The target was a DUF4325 domain-containing protein from Hymenobacteraceae.

Target sequence: MDARTIKLMDCVTGTSTNTEGLALSLVLLTELKDGNVVKLSLDGCTPMSSSFLNSSFGEVVEEVGMDVIKNQLRLVDYKPSEAKQIKDYLALVSSLVK

Starting binder sequence: MKKVNAEKVIKILKEFVKSWRKFSKRYPGEEKELRREFSFYLLNLLPNVEDPVIYEEVKKLAEDPNPDFEKFLKKVKKFLKKLEESAKNN

The predicted pose of the binder on its target:
């Protein structure tokens, strides 16, 4: 399996809408379903809205589960606040199955 | 080594087709926006496409001026079928 670096801002025109997030989800699902490890670079990332998070990482975790994300999705080139935001989002979504 | 071959393009197109079916139920009326976002992704993919025939076909999809999403989706499915047939013969 090859690790691939994908720059988030090369996949989307912004980080504020559902359709922008769905575009990212398509890119991630293509790689993750193929068994690839993805290094997702947040270089230049604009502030991520809740709509963007729901349609991107939310759709990904719904489709492939947290085990795939933990093993195959790696954040690189991030600000600590961005990593925290995504990690907190994923923790929240995982807990909603209670 | 940046490489996007026919197999990768097939997977990208398949995922788009599947996600559109799910998307249309969950977010109706957003199809023009999704089409534009997908075109943006395809344009950024082009520098990694080595096969000149695949390059031109992907470029055609990404730059298609037709705003009609259903016609765009038909073109995606047609190209997907063509690629899958070529993969069988190789």

All structures and changes in binding described here were computed, not measured.

## Variant 1

F16->L/F40->G was predicted to impair binding severely. In the binder's second helix, F40 had rested against target D10, C11, V12 and T13, and glycine kept no steady contact there. Position 16, in the first helix, only grazed target L26 with either side chain. Stripping the ring from position 40 was the likelier cause, though the two changes were not separated.

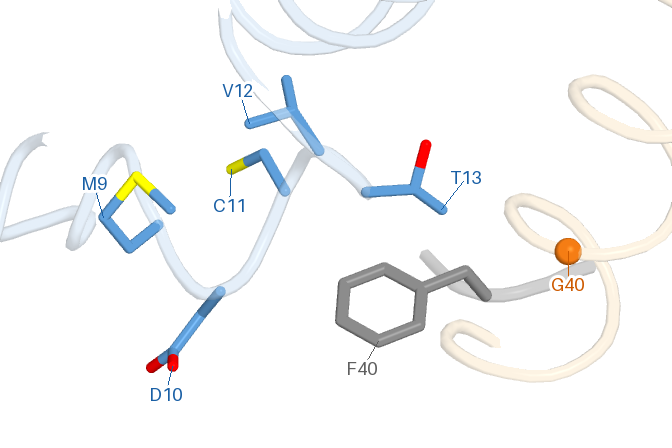
F40->G beside target M9 through T13, with the old side chain in gray, the new residue in orange and target residues in blue. The close-ups each come from a single predicted structure, whose polar contacts are dashed; a bond that most other predictions lack is treated as absent in the text.

## Variant 2

K8->H/R26->Y left computed binding about level. In the first helix, K8 had formed a salt bridge with target E31 while sitting near the like-charged target R4; histidine hydrogen-bonded to the former and packed against the latter. Tyrosine replaced R26's salt bridges to target E59 and E62 with a hydrogen bond to E62. The new contacts may have offset the lost charge pairs. The starting design remained the current lead.

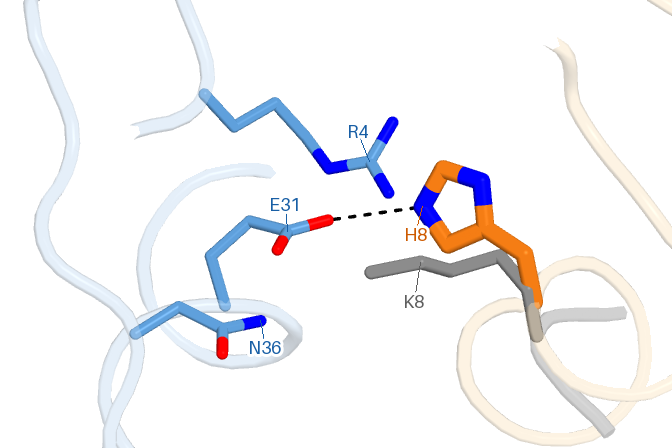
K8->H with target R4, E31 and N36.

## Variant 3

L34->F/N44->D brought a large predicted loss. Both positions lay in the second helix. Phenylalanine kept the leucine's contact with target L22 and also reached target T19. N44 had hydrogen-bonded to the backbone of target D10, whereas aspartate lost that bond and set one negative charge beside another. That repulsion was a plausible cause, although the bulkier ring could also have contributed.

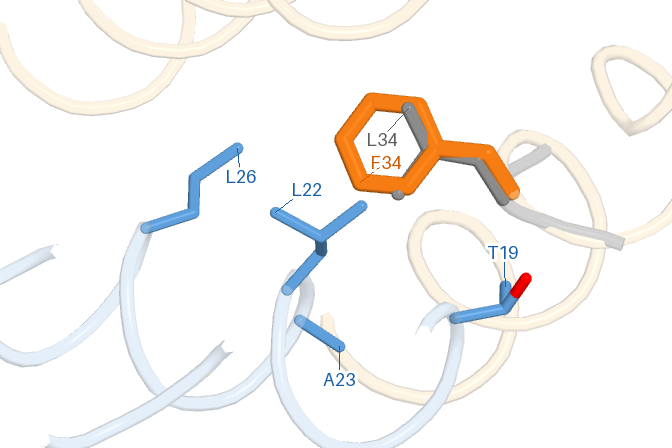
L34->F with target T19, L22, A23 and L26.

## Variant 4

K11->Y/F38->M/F40->H ranked far worse in predicted binding. Beforehand, K11 had formed a salt bridge with target D34, F38 had brushed target L26, and F40 had covered target D10 through T13. The variant could not be placed reliably on the target, so there were no new contacts from which to assign blame.

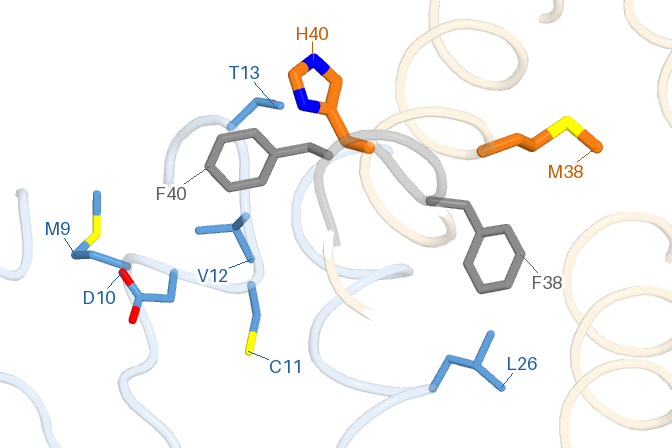
F40->H and F38->M with target M9 through T13 and L26.

## Variant 5

K11->T/E30->T made little difference to predicted binding and was not kept. T11 gave up the salt bridge to target D34 and settled against target T30. At the start of the second helix, position 30 went from packing on target T19 to merely skimming it and target L22. Elsewhere, binder K2 gained a salt bridge with target D2. Either the lost contacts mattered little or the new ones compensated.

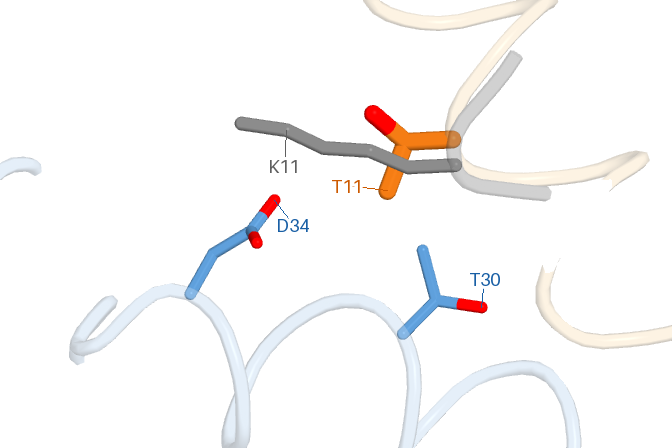
K11->T with target T30 and D34.

## Variant 6

With R26->H/L34->Q, computed binding went down sharply. Histidine lost the arginine's salt bridges to target E59 and E62, and glutamine lay against target T19 instead of L22. Variant 2 had tolerated losing R26, which cast suspicion on replacing a hydrophobic leucine with a polar amide. However, the tyrosine in that variant had supplied a hydrogen bond that histidine lacked.

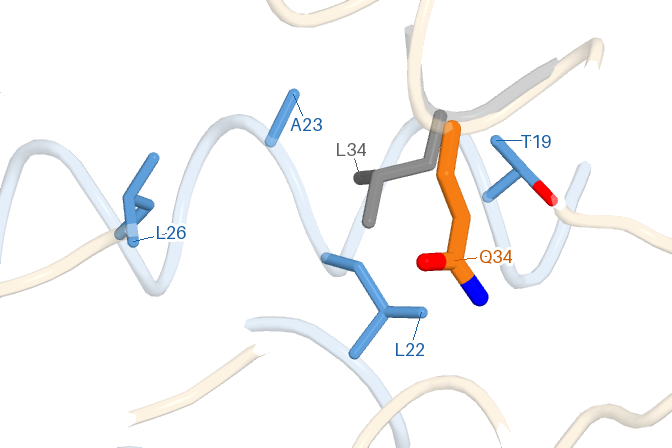
L34->Q with target T19, L22, A23 and L26.

## Variant 7

F23->N/N44->L was predicted to bind much worse. In the first helix, F23 had packed against target T19 and L22, and asparagine retained only the latter. Leucine at 44 could not reproduce the hydrogen bond to the backbone of target D10 and hardly reached that residue. As in variant 3, losing this bond accompanied a large drop, suggesting a role for the N44 amide without isolating it.

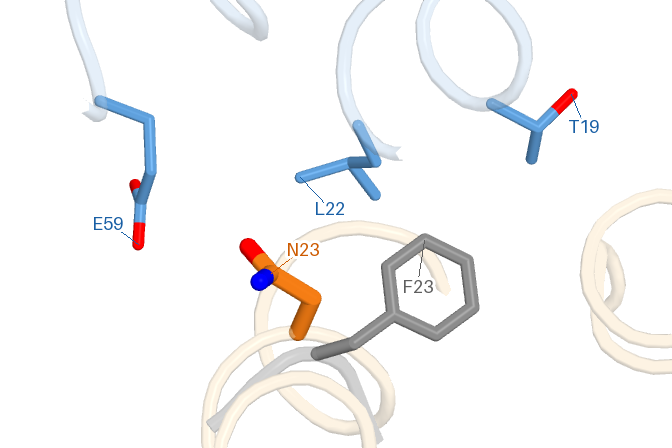
F23->N with target T19, L22 and E59.

## Variant 8

K8->E/L34->G/E37->Y produced a steep predicted loss. The model gave no trustworthy arrangement of the complex, leaving only the old contacts as a guide. The changes reversed a charge paired with target E31, deleted a side chain resting on target L22, and put a bulky ring where E37 had hydrogen-bonded to target T13. Any of these could have been damaging.

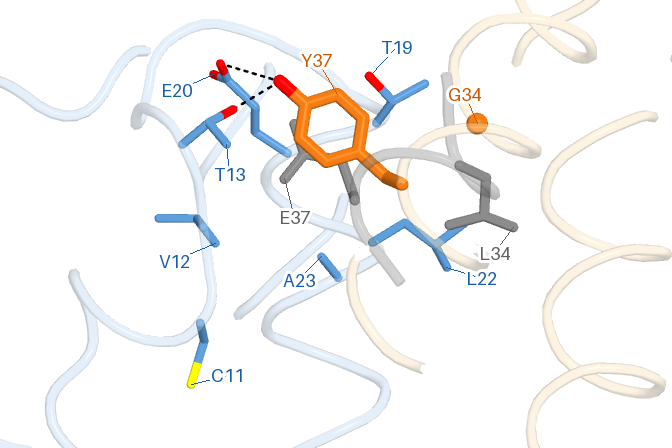
E37->Y and L34->G with target C11, V12, T13, T19, E20, L22 and A23.

## Variant 9

S19->V/E37->N/F40->H was predicted to improve binding and became the current lead. V19, in the first helix, offered target L26 a more hydrophobic partner than serine. N37 preserved the hydrogen bonds to target T13 and its backbone while removing a negative charge near target E20. H40 covered the same stretch as phenylalanine and added hydrogen bonds to the backbone of target M9 and V12.

Each change made chemical sense, but none could be credited alone. F40->H had also appeared in variant 4, so that loss probably depended on its companion changes.

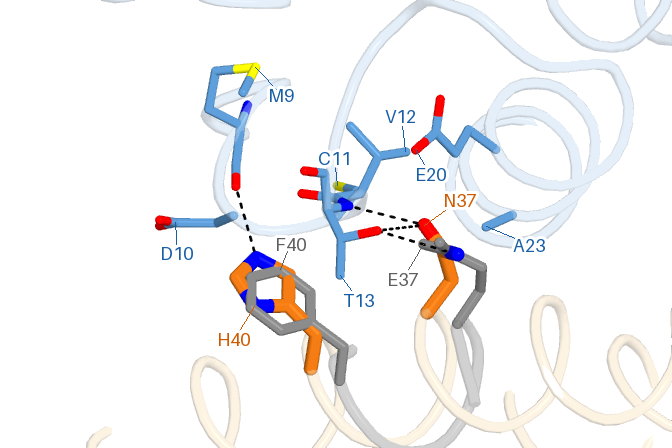
E37->N and F40->H with target M9 through T13, E20 and A23.

## Variant 10

K8->L/E33->R ranked far below the current lead in computed binding. K8 had been forming salt bridges with target E31 and D34, whereas leucine made only glancing contact. In the second helix, R33 stayed against target T19 but lost the glutamate's hydrogen bond to target T17. Both changes removed a nearby like charge, at target R4 and E20 respectively, yet the lost polar contacts apparently counted for more.

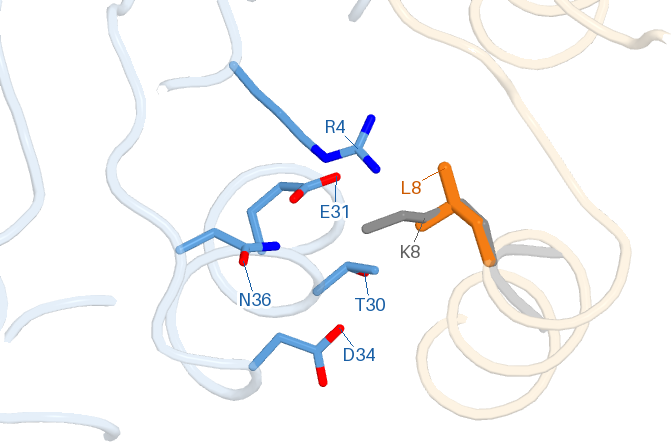
K8->L with target R4, T30, E31, D34 and N36.

## Variant 11

K2->N/E30->D gave a predicted gain and was carried forward. Near the binder's N-terminus, K2 had made a salt bridge with target D2 and a backbone hydrogen bond to target R4, while asparagine only brushed target R4 and T5. Position 30 remained at the fringe of target T19. These contacts did not explain the improvement.

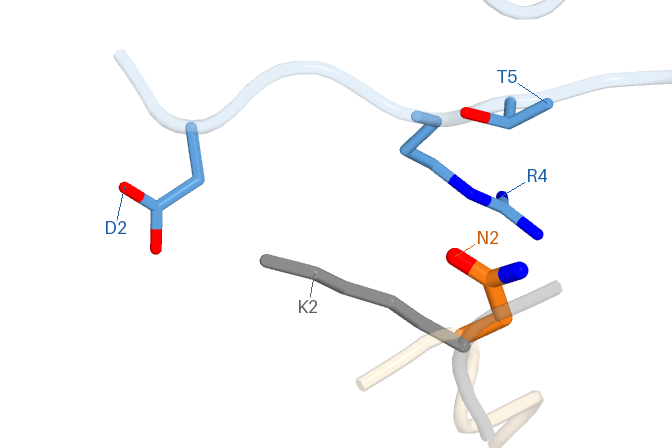
K2->N with target D2, R4 and T5.

## Variant 12

Computed binding fell steeply with Y41->F/L83->A. In the second helix, Y41 had packed against target C11, L26 and V27, but phenylalanine held only V27. Its neighbor H40 also lost its hydrogen bond to the backbone of target M9. The tyrosine hydroxyl may have helped seat this part of the helix. Position 83, in the fourth helix, had no steady target contact, though shortening it could have affected the fold.

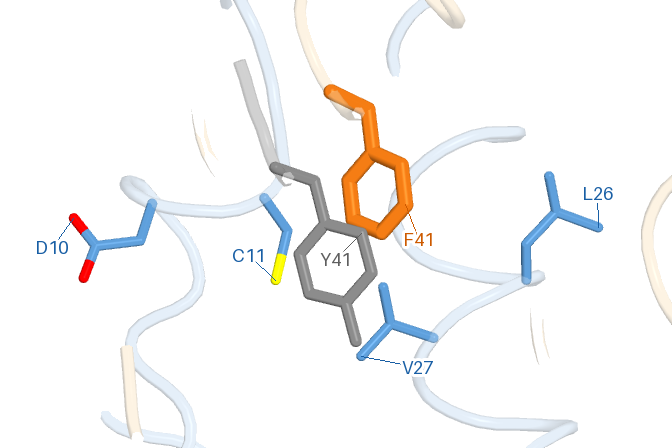
Y41->F with target D10, C11, L26 and V27.

## Variant 13

K3->A/Y27->F/Y41->F was predicted to impair binding greatly. In the loop after the first helix, F27 kept the tyrosine's contacts with target N18 and L22 but lost target S55. F41 retained target C11 and V27 but lost target L26. Position 3 was peripheral before and after. Removing the hydroxyls seemed the likelier cause, with their separate effects unresolved.

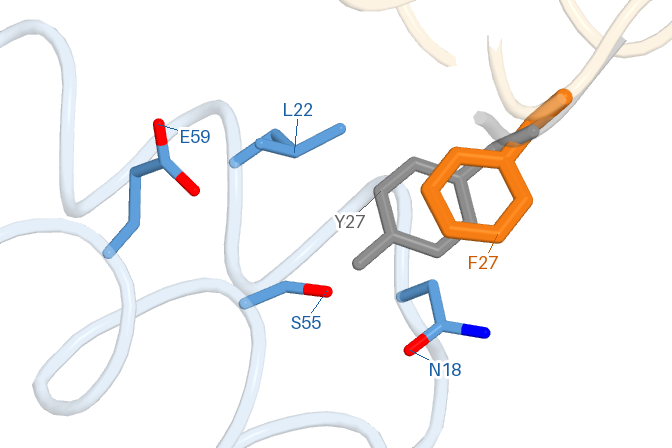
Y27->F with target N18, L22, S55 and E59.

## Variant 14

D30->E/Y41->H was predicted to bind far worse. Position 30 returned to its original glutamate and still scarcely touched target T19. H41 kept target V27 but lost target C11 and L26, suggesting that a smaller, more polar ring filled this hydrophobic patch poorly. The reversion may also have undone part of variant 11's gain.

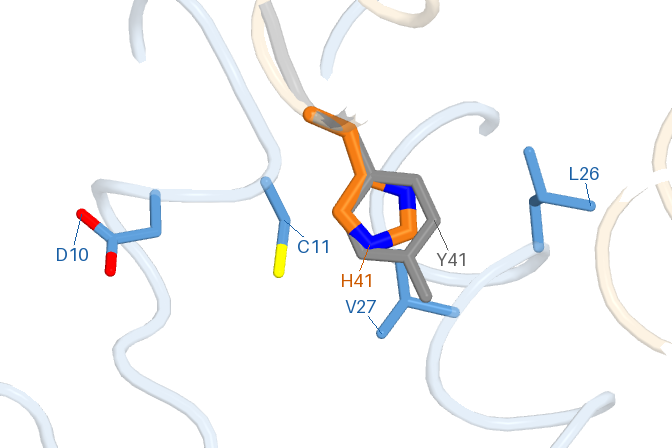
Y41->H with target D10, C11, L26 and V27.

## Variant 15

E33->L/Y41->F resulted in a large predicted loss. Leucine still packed against target T17 and T19 but could not hydrogen-bond to T17. F41 again lacked the contact with target L26. Every replacement of Y41 had now lost that contact and ranked far worse, with differing companion changes, which strengthened the case for tyrosine.

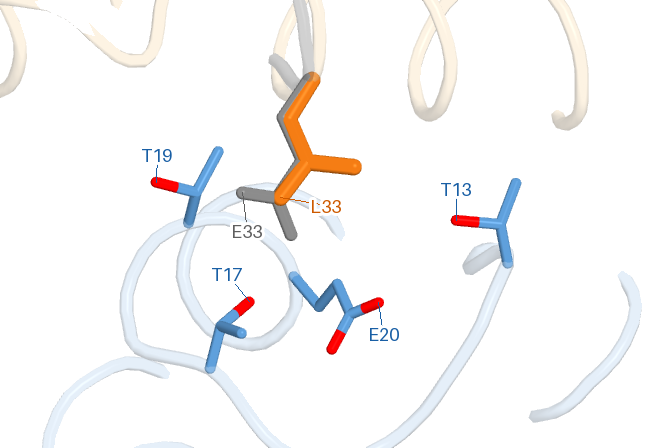
E33->L with target T13, T17, T19 and E20.

## Variant 16

For Y27->F/L83->A/S86->A, computed binding went down markedly. Y27 had rested on target N18, L22 and S55, while this time phenylalanine found no steady contact. Positions 83 and 86 stayed off the interface. Together with variant 13, this suggested that the hydroxyl helped position the loop residue, although an indirect effect from the fourth helix remained possible.

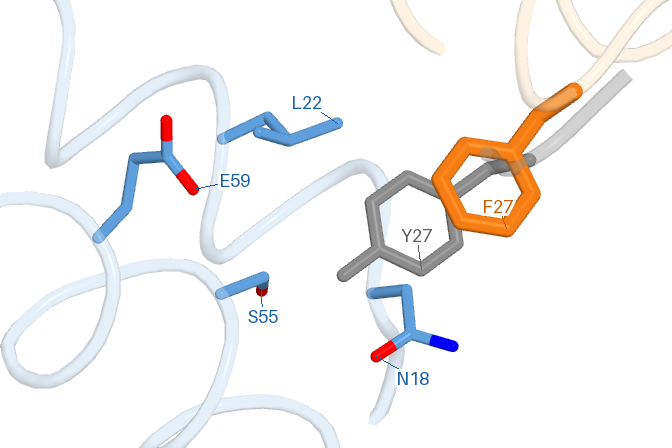
Y27->F with target N18, L22, S55 and E59.

## Variant 17

K11->M/F23->V was predicted to bind better and became the current lead. Methionine gave up the salt bridge to target D34 but packed against both that residue and target T30. Valine only grazed target T19 and L22, where phenylalanine had packed, while binder D30 gained a hydrogen bond to T19. The smaller side chain may have let neighboring residues settle differently, but neither change was tested alone.

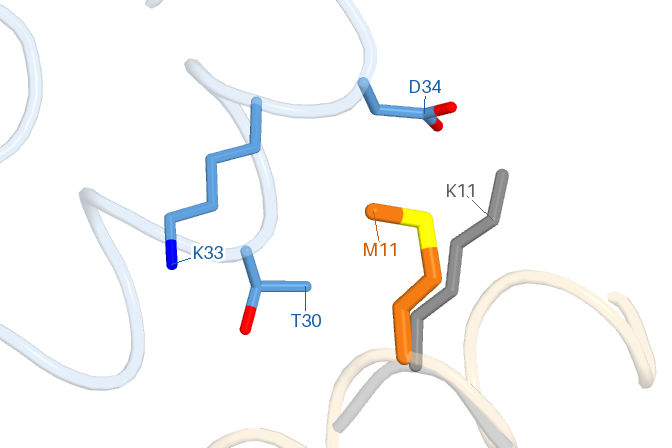
K11->M with target T30, K33 and D34.

## The resulting design

Variant 17 was the best overall, with a confidently modelled interface and far better predicted binding than the start. It carried K2->N/K11->M/S19->V/F23->V/E30->D/E37->N/F40->H.

Final binder sequence: MNKVNAEKVIMILKEFVKVWRKVSKRYPGDEKELRRNFSHYLLNLLPNVEDPVIYEEVKKLAEDPNPDFEKFLKKVKKFLKKLEESAKNN

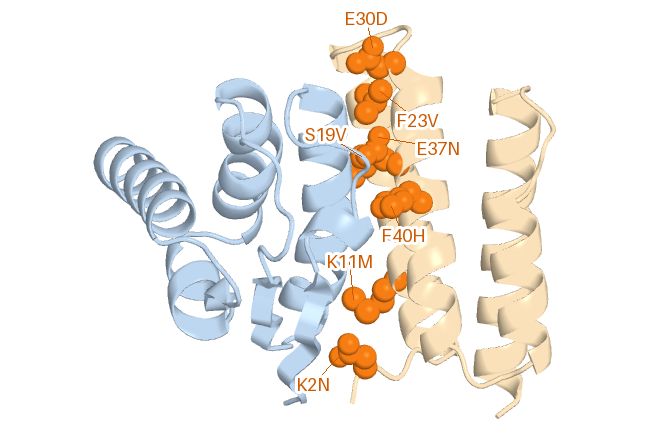
The whole final complex, with the target in pale blue, the binder in pale orange and side chains differing from the start as orange spheres.

## What the predictions favored

Because changes always came in groups, each preference was an inference. Along target M9 through T13, the predictions favored binder side chains that hydrogen-bonded to the backbone: a neutral amide at 37, histidine at 40 and asparagine at 44. Against target C11, L22, A23, L26 and V27, they favored hydrophobic packing from binder V19, L34 and Y41. Tyrosine was preferred to phenylalanine at both 27 and 41.

Around these, binder Y27, D30 and E33 hydrogen-bonded to target N18, T19 and T17, respectively. Binder K8 paired with target E31 and D34, binder E15 with target K33, and binder K22 and R26 with the acidic patch around target E59. Some salt bridges appeared dispensable: positions 8 and 26 tolerated rings that still hydrogen-bonded, and position 11 accepted methionine. Position 23 did not require a ring.

The predictions argued against glycine at packing positions 34 and 40, glutamine or phenylalanine at 34, and a negative charge at 44 beside target D10. They also disfavored replacing either tyrosine or sacrificing the polar contacts at 8, 33 and 44.